# Minibinder mutations against a Paracoccus DUF1236 domain-containing protein

The target is a DUF1236 domain-containing protein from Paracoccus, and the sequence used here may cover just one domain of it. Its site combines a short helical stretch, a glycine-rich loop, neighbouring strands and the C-terminal tail.

Target sequence: MLAYCFTVSSFAQGATNDGAASSPPIFQVGDVLPEADVHIVTSPGVYGLGPEPPGSRYAVAHGMLIRVDAETTKVLSVLREQARPLD

Starting binder, a helical minibinder of 92 residues: SFKEIEKEAKEEFQYGISKKRYDKIIKFVTKNVSSEKEFKRILRKGYNILKKRKKEQEKLYKNSKSKKIRENAKEIIKELNEILKDLEKKLN

Computed backbone of the complex, before any changes:
């Protein structure tokens, strides 16, 4: 059955207010984010996260806690809202 | 396959959790696993992961010198309590 959510539903569009309807999302899974937009998490435990999976990093970008590819900074998943870095 | 579904669900539990993500994980597992035994196996593993995260956050709340880290831990614990309660219902 193909009518179900698949991989598409794992991220909030960490975009600005969707109420505007005309604002594109700031980013989505698959995007490569500029380093200037990304705060790499150095202490995952303070965010309630487990150990970093191999080949990825946790980060805060655009008010979202995310997982990115360790080499490319490509967004792999969006985890939850995080207004500001904690570390 | 079940092994792939189990792996994906386990990883999602491990990446840290909010109620919104928990609901998506449950929807995913419910849609892809029909056996009650397999369903509960996945949820039991998730339960154990989240209990450990709660203990870690309780330790941060008690011990961290940073007010913002303590307040963040309090919010995570609140969400984890809600999620763990729902998991206990589903595992019974």
């Amino acid at each position: 059955m193909l009518a179900y959510c698949f991989t598409v539903s794992s991220f909030a569009q960490g975009a600005t207010n969707d109420g505007a309807a005309s604002s594109p999302p700031i980013f989505q899974v698959g995007d490569v984010l500029p380093e200037a937009d990304v705060h790499i998490v150095t202490s995952p435990g303070v965010y309630g996260l487990g150990p970093e999976p191999p080949g990825s990093r946790y980060a805060v970008a655009h008010g979202m806690l995310i997982r990115v590819d360790a080499e490319t900074t490509k967004v792999l998943s969006v985890l939850r809202e995080q207004a500001r870095p904690l570390d | 396959s079940f092994k792939e579904i189990e792996k994906e669900a386990k990883e999602e539990f491990q990446y840290g959790i909010s109620k919104k993500r928990y609901d998506k994980i449950i929807k995913f597992v419910t849609k892809n696993v029909s056996s009650e035994k397999e369903f509960k196996r996945i949820l039991r593993k998730g339960y154990n992961i989240l209990k450990k995260r709660k203990k870690e956050q309780e330790k941060l709340y008690k011990n961290s010198k940073s007010k913002k880290i303590r307040e963040n831990a309090k919010e995570i614990i609140k969400e984890l309590n809600e999620i763990l309660k729902d998991l206990e219902k589903k595992l019974n």

Every statement about binding rests on a prediction for the interface, with structures and outcomes alike computed rather than measured.

At the start, binder Leu60 and Ile69 pack against target Val46, while binder Gln14, Gln57 and Asn72 hydrogen-bond to the backbone of target Gly50, Gly45 and Val46, respectively. Binder Arg53 lies on target Leu49, binder Tyr15 and Arg21 meet target Leu79, and binder Lys68 and Asn72 cover target Leu86. All mutations are in the binder. Each mutant is made from the running best, initially the starting design, and compared with it.

## p.Arg21Asn/p.Lys24Glu/p.Lys68Asp

The p.Arg21Asn/p.Lys24Glu/p.Lys68Asp mutant ranks about level with the running best and is not kept. Binder positions 21 and 68 give up their packing on target Leu79 and Leu86. The binder shifts, bringing its Glu24 and Ile25 onto target Phe6, its Tyr15 onto target Tyr58 and its Ile17 onto target Gly48. These gains may offset the losses.

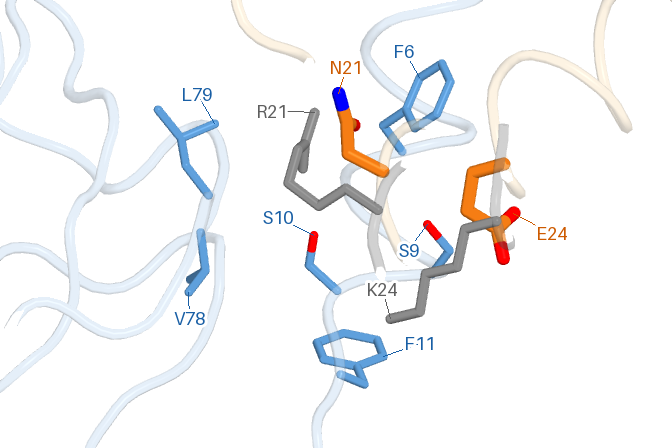
Close-up of p.Lys24Glu and p.Arg21Asn, with old side chains gray, new ones orange and target residues, including Phe6, Phe11 and Leu79, blue. These views use one predicted model apiece and draw its polar contacts as dashes; the description keeps to bonds found in a majority of the models.

## p.Glu12Trp

With p.Glu12Trp, the binder is predicted to bind worse. Neither glutamate nor the bulky tryptophan holds a steady target contact from this position in helix 1. The pose moves, but the contacts do not explain the drop.

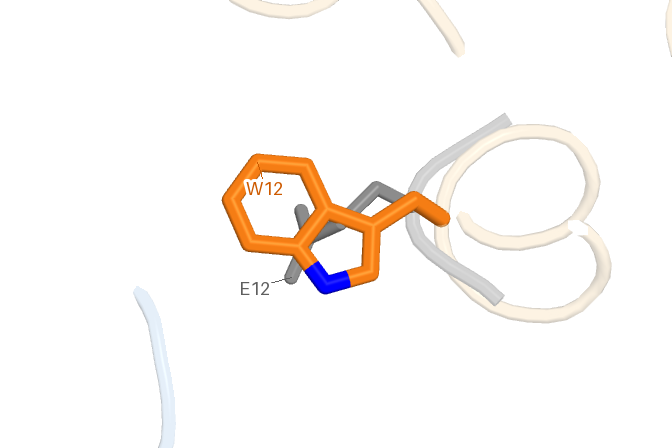
Close-up of p.Glu12Trp, with no target residue near enough to draw.

## p.Asn72Asp

The p.Asn72Asp mutant ranks lower. In binder helix 4, Asp72 still packs on target Leu86 but exchanges the hydrogen bond to the target Val46 backbone for a salt bridge with target Arg80. Aspartate lacks the amide that lets asparagine donate a hydrogen bond, and the new charge pair apparently does not compensate.

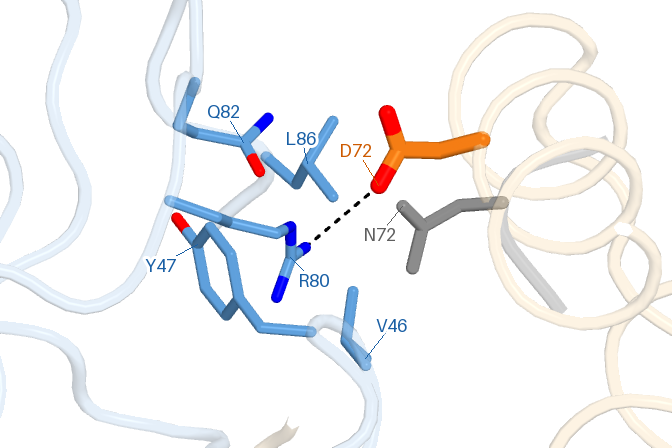
The p.Asn72Asp site with target Val46, Arg80 and Leu86.

## p.Lys24Phe/p.Lys31Gln/p.Leu60Gln

Together, p.Lys24Phe/p.Lys31Gln/p.Leu60Gln give a design that ranks worse. Binder Phe24 packs on target Ser10 and Gly14, whereas lysine only grazes target Ser10 and Phe11, and position 31 stays out of contact. Binder Gln60 remains on target Val46, but binder Asn72 loses its hydrogen bond there. A polar amide may suit this valine less well than leucine does, though that mutation is not isolated.

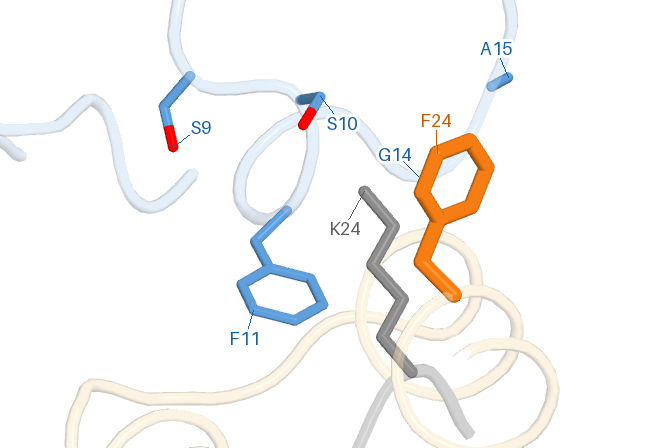
The p.Lys24Phe site with target Ser10, Phe11 and Gly14.

## p.Gln14Asp/p.Lys24Gln/p.Lys31Glu

For p.Gln14Asp/p.Lys24Gln/p.Lys31Glu, predicted binding is essentially unchanged, and the starting design stays. Binder position 14, in helix 1, loses its backbone hydrogen bond with target Gly50, while position 24 goes from a glancing contact to packing on target Phe11. The two effects may cancel. Binder Glu31 makes no lasting contact.

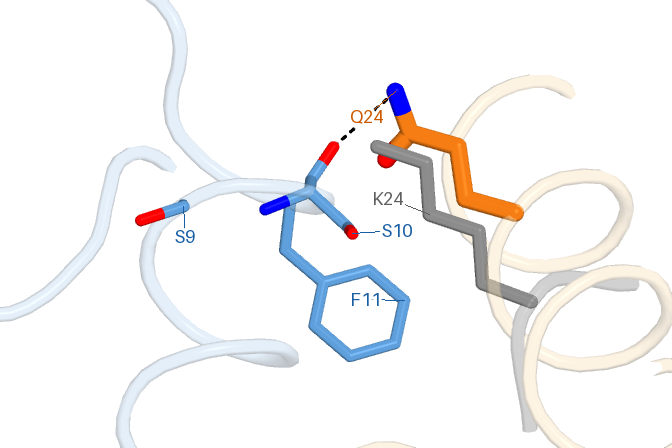
View of p.Lys24Gln beside target Ser9, Ser10 and Phe11.

## p.Gln14Phe/p.Ser18Leu/p.Lys24Arg

The p.Gln14Phe/p.Ser18Leu/p.Lys24Arg mutant is predicted to bind worse. Binder Phe14 rests on target Gly50 and Pro51 without the earlier backbone hydrogen bond. Binder Leu18 packs on target Arg80, which serine only brushes, and binder Arg24 has no steady partner. The added hydrophobic bulk may fit poorly here, but no one mutation can be blamed.

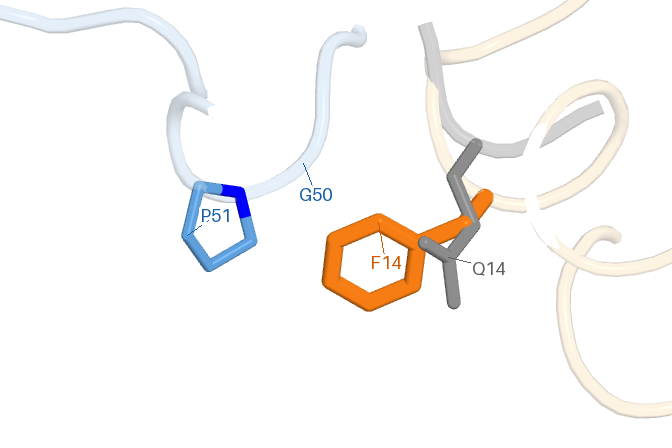
View of p.Gln14Phe beside target Gly50 and Pro51.

## p.Arg21Lys/p.Ile69Ala

With p.Arg21Lys/p.Ile69Ala, the design ranks far lower. In the running best, binder Arg21 packs on target Leu79 and binder Ile69 on target Val46, whereas the mutant cannot be placed reliably. Alanine plausibly removes hydrophobic cover from the valine, although the lysine may also contribute.

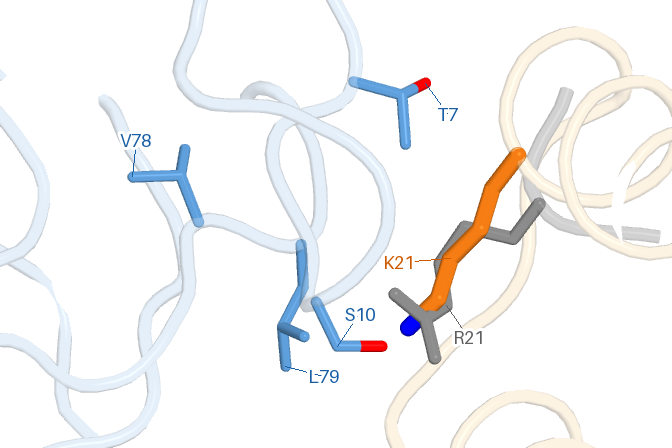
Close-up of p.Arg21Lys with target Ser10, Val78 and Leu79.

## p.Arg21Ile/p.Lys31Leu/p.Arg53Asn

The combination p.Arg21Ile/p.Lys31Leu/p.Arg53Asn ranks worse. Binder Ile21 preserves the packing on target Leu79, and position 31 remains uninvolved. The clearest change is in binder helix 3, where Arg53 lies on target Leu49 but the shorter Asn53 only skims target Gly48. Lost reach is a possible cause.

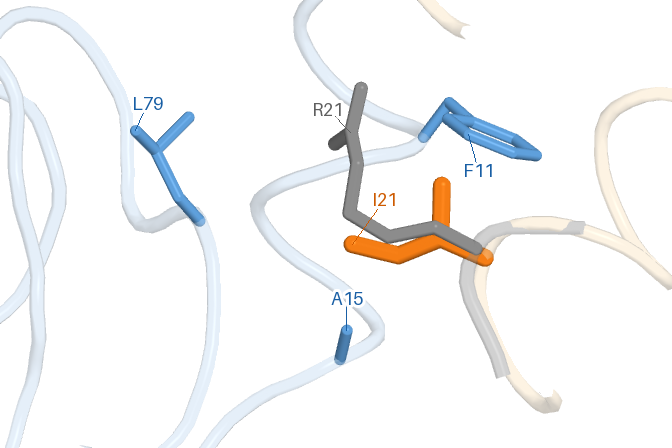
View of p.Arg21Ile with target Phe11, Ala15 and Leu79, the old binder laid onto the new pose.

## p.Arg53Glu

On its own, p.Arg53Glu is predicted to weaken binding. Where arginine packs on target Leu49, the glutamate mutant yields no trustworthy arrangement of the complex. This single mutation shows that position 53 matters to the prediction, without separating shorter length from reversed charge.

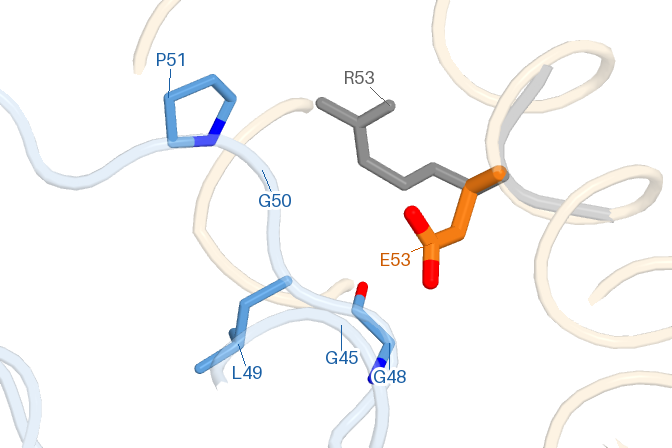
View of p.Arg53Glu with target Gly48, Leu49 and Gly50, the mutant laid onto the earlier design's pose.

## p.Gln14Arg/p.Lys27Tyr/p.Arg53Ser

The p.Gln14Arg/p.Lys27Tyr/p.Arg53Ser mutant ranks below the running best. Binder Arg14 keeps the backbone bond with target Gly50, position 27 has no steady contact, and binder Lys68 gains packing on target Arg84. Binder Ser53, however, leaves target Leu49 and scarcely reaches target Gly48, again suggesting a cost to replacing this arginine.

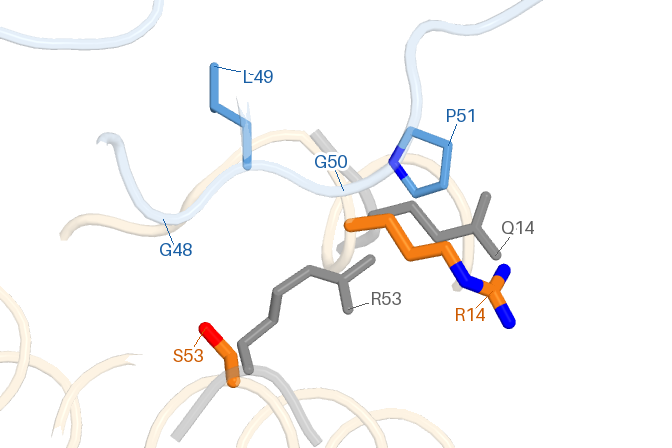
The p.Gln14Arg and p.Arg53Ser sites with target Gly48, Leu49, Gly50 and Pro51.

## p.Arg21Glu/p.Lys68Ala

After p.Arg21Glu/p.Lys68Ala, the ranking hardly moves, and neither mutation is carried forward. The new side chains retain only faint contact with target Leu79 and Leu86, respectively. In a shifted pose, binder Arg53 comes off target Leu49, while binder Ile17 settles on target Gly48 and Arg80, perhaps making up the difference.

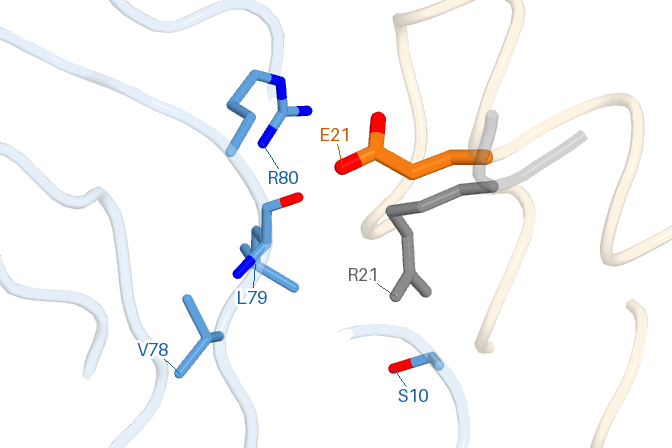
Close-up of p.Arg21Glu with target Val78, Leu79 and Arg80.

## p.Lys31Ile

The p.Lys31Ile mutant is predicted to bind about as well as the running best, which stays in place. Neither lysine nor isoleucine engages the target from this position in helix 2, which probably explains why trading charge for hydrophobicity matters so little.

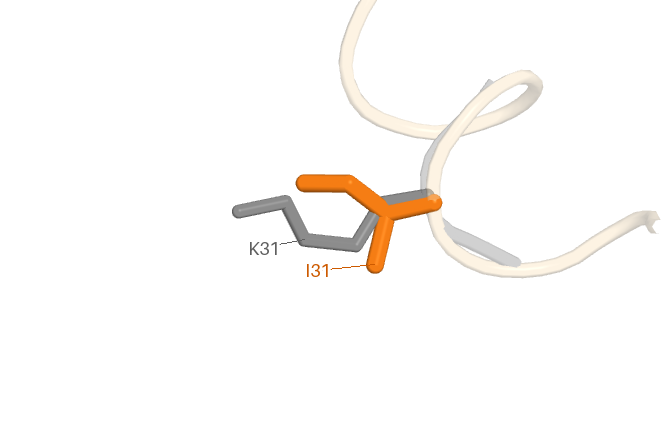
View of p.Lys31Ile, the old binder laid onto the new pose, with no target residue close enough to show.

## p.Lys20Arg/p.Lys31Tyr

The pair p.Lys20Arg/p.Lys31Tyr leaves the rank much the same and is not kept. Neither binder position holds a steady target contact before or after, and arginine preserves the positive charge at position 20.

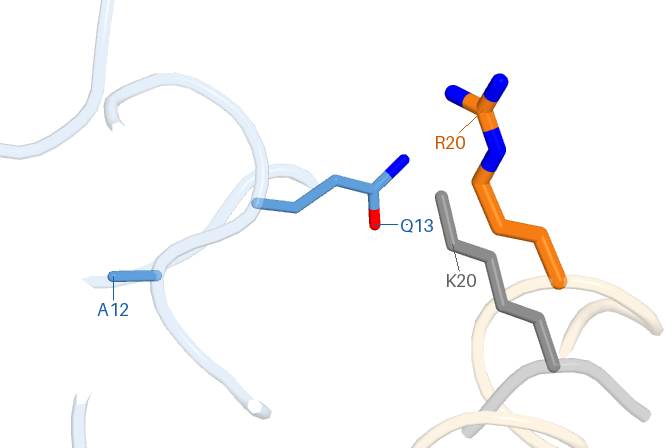
The p.Lys20Arg site with target Ala12 and Gln13.

## p.Ile76Ala

With p.Ile76Ala, the binder is predicted to bind far worse. Binder Ile76, in helix 4, only lightly touches target Tyr47, Gly48 and Arg80, yet the alanine mutant has no dependable pose. Such light contacts do not explain so large a loss. The isoleucine's bulk may support the binder's own helix packing or shape the surface facing the target loop.

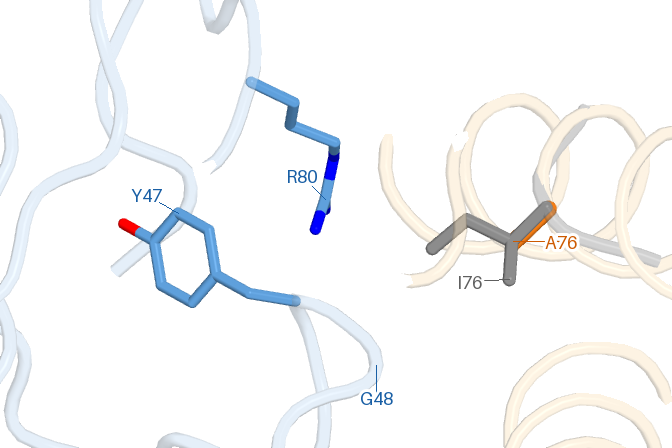
View of p.Ile76Ala with target Tyr47, Gly48 and Arg80, the mutant laid onto the earlier design's pose.

## p.Lys31Tyr/p.Arg53Trp/p.Lys68Leu

The p.Lys31Tyr/p.Arg53Trp/p.Lys68Leu mutant ranks far worse. It replaces the side chains that pack on target Leu49 and Leu86, and its own placement is too uncertain to read contacts from. Since binder Tyr31 and other substitutions at position 68 occur in neutral mutants, the rigid tryptophan at 53 is the likeliest cause, though it is not tested alone.

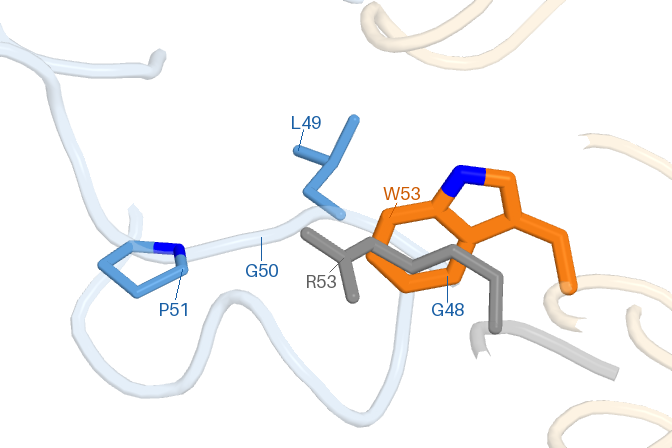
Close-up of p.Arg53Trp with target Gly48, Leu49, Gly50 and Pro51.

## p.Gln14Asn/p.Ser18Thr/p.Lys68Phe

The p.Gln14Asn/p.Ser18Thr/p.Lys68Phe mutant ranks higher and becomes the running best. Binder Asn14 retains the backbone bond with target Gly50. Binder Thr18, a loop residue one methyl group larger than serine, turns a marginal contact with target Arg80 into packing. Binder position 68 moves from target Leu86 to target Arg84, and binder Lys20 gains a salt bridge with target Asp18.

Arginine offers an aliphatic stem and a flat guanidinium group, both reasonable surfaces for a methyl group or an aromatic ring. That may underlie the gain, but the credit belongs to the three mutations jointly.

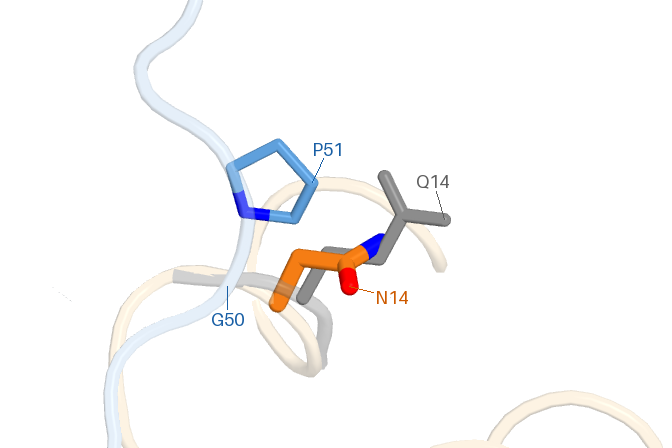
View of p.Gln14Asn with target Gly50 and Pro51, the old binder laid onto the new pose.

## p.Arg21Leu/p.Val33Ala

Adding p.Arg21Leu/p.Val33Ala makes the design rank lower. Binder Leu21 does not maintain arginine's packing on target Leu79, and binder Ile76 loses its packing on target Arg80. Those losses may account for the result. Binder loop position 33 has no steady target contact in either form, although an effect on the fold is possible.

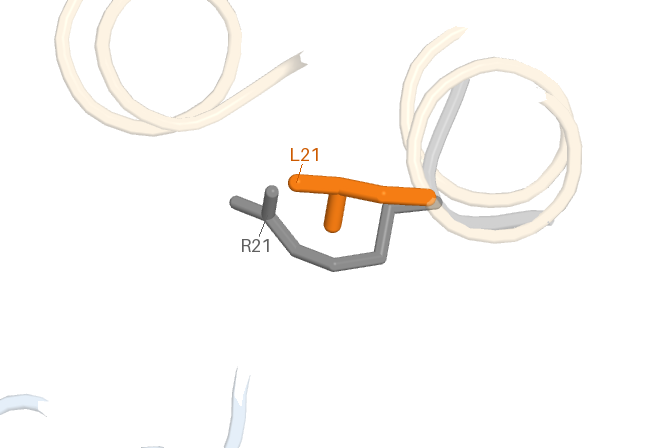
View of p.Arg21Leu, the old binder laid onto the new pose, with no target residue within drawing range.

## p.Ile76Leu/p.Leu80Trp

With p.Ile76Leu/p.Leu80Trp, the design is predicted to bind better, and both helix 4 mutations are carried forward. Binder Trp80 packs on target Gly48, where leucine has no steady contact. Binder Leu76 sits lightly against target Tyr47, Gly48 and Arg80, in place of isoleucine's firmer packing on that arginine. Glycine leaves the backbone exposed, which may suit a broad indole ring, although neither mutation is tested separately.

The pose also shifts. Binder Asn14 packs on target Gly50, the binder Gly16 backbone hydrogen-bonds to target Arg80, and binder Arg21 bonds to the target Leu79 backbone. Binder Glu12 and Phe28 leave target Phe11, and the salt bridge from binder Lys20 to target Asp18 disappears. Closer engagement of the central site seems to outweigh these losses.

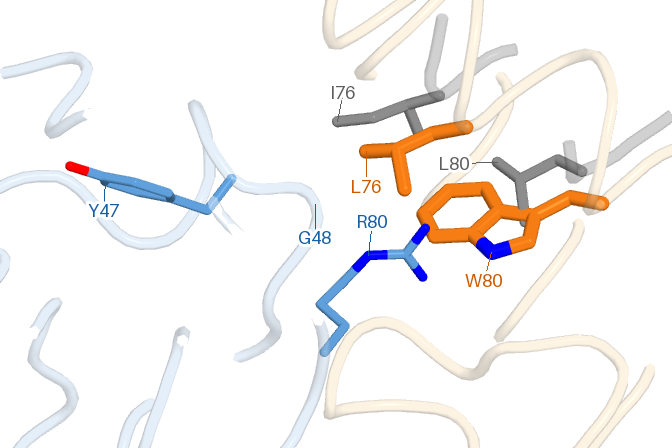
The p.Ile76Leu and p.Leu80Trp sites with target Tyr47, Gly48 and Arg80.

## p.Tyr15Gln

The p.Tyr15Gln mutant ranks better and takes over as the running best. In the binder loop, Tyr15 packs on target Pro53, Tyr58, Arg67 and Leu79, while Gln15 keeps only target Tyr58 and Leu79. The contacts alone do not explain the gain. A slimmer, more flexible side chain may let the loop sit more comfortably against the target strands.

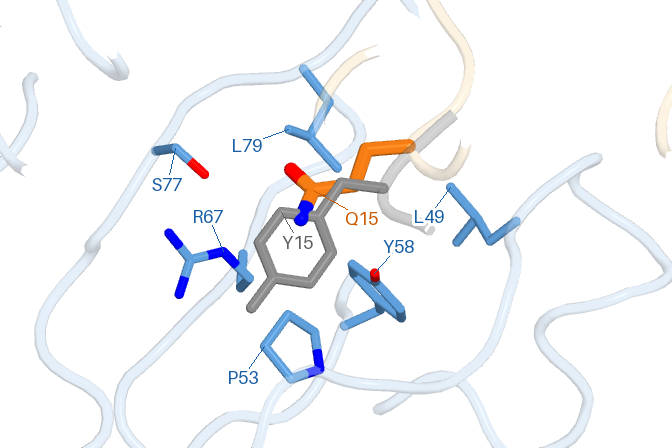
Close-up of p.Tyr15Gln with target Pro53, Tyr58, Arg67 and Leu79.

## p.Gln14Asn/p.Tyr15Gln/p.Ser18Thr/p.Lys68Phe/p.Ile76Leu/p.Leu80Trp

The best design overall carries these six mutations. It ranks far higher than the starting design, and its interface is predicted with confidence.

Final binder: SFKEIEKEAKEEFNQGITKKRYDKIIKFVTKNVSSEKEFKRILRKGYNILKKRKKEQEKLYKNSKSKFIRENAKELIKEWNEILKDLEKKLN

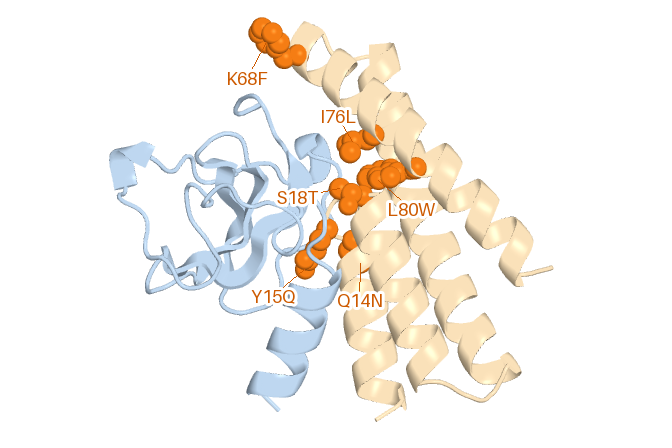
The whole final complex, with the target pale blue, the binder pale orange and side chains that differ from the start as orange spheres.

## What this target wants from a binder

The predictions favor a binder that covers the target from Gly45 to Gly50 with packing and hydrogen bonds to the backbone. In the final design, binder Leu60 and Ile69 give target Val46 hydrophobic partners, binder Gln57 bonds to target Gly45, binder Trp80 lies on target Gly48, and binder Asn14 and Arg53 meet target Gly50.

They also favor close engagement of target Leu79 and Arg80. Binder Gln15, preferred over tyrosine, joins binder Arg21 on the leucine. The target arginine receives backbone hydrogen bonds from binder Gly16 and Ile17, packing from binder Thr18 and Leu76, and a salt bridge from binder Glu79. At the target's tail, aromatic binder Phe68 meets target Arg84, and binder Ile69 and Asn72 cover target Leu86.

On the binder, the predictions favor keeping arginine at 53, a large aliphatic residue at 76, asparagine over aspartate at 72 and glutamate over tryptophan at 12. Evidence from combined mutations, which is less certain, argues against alanine at 69, glutamine at 60 and branched hydrophobic residues at 21. Position 31 makes no steady target contact and shows no sign of improving predicted binding.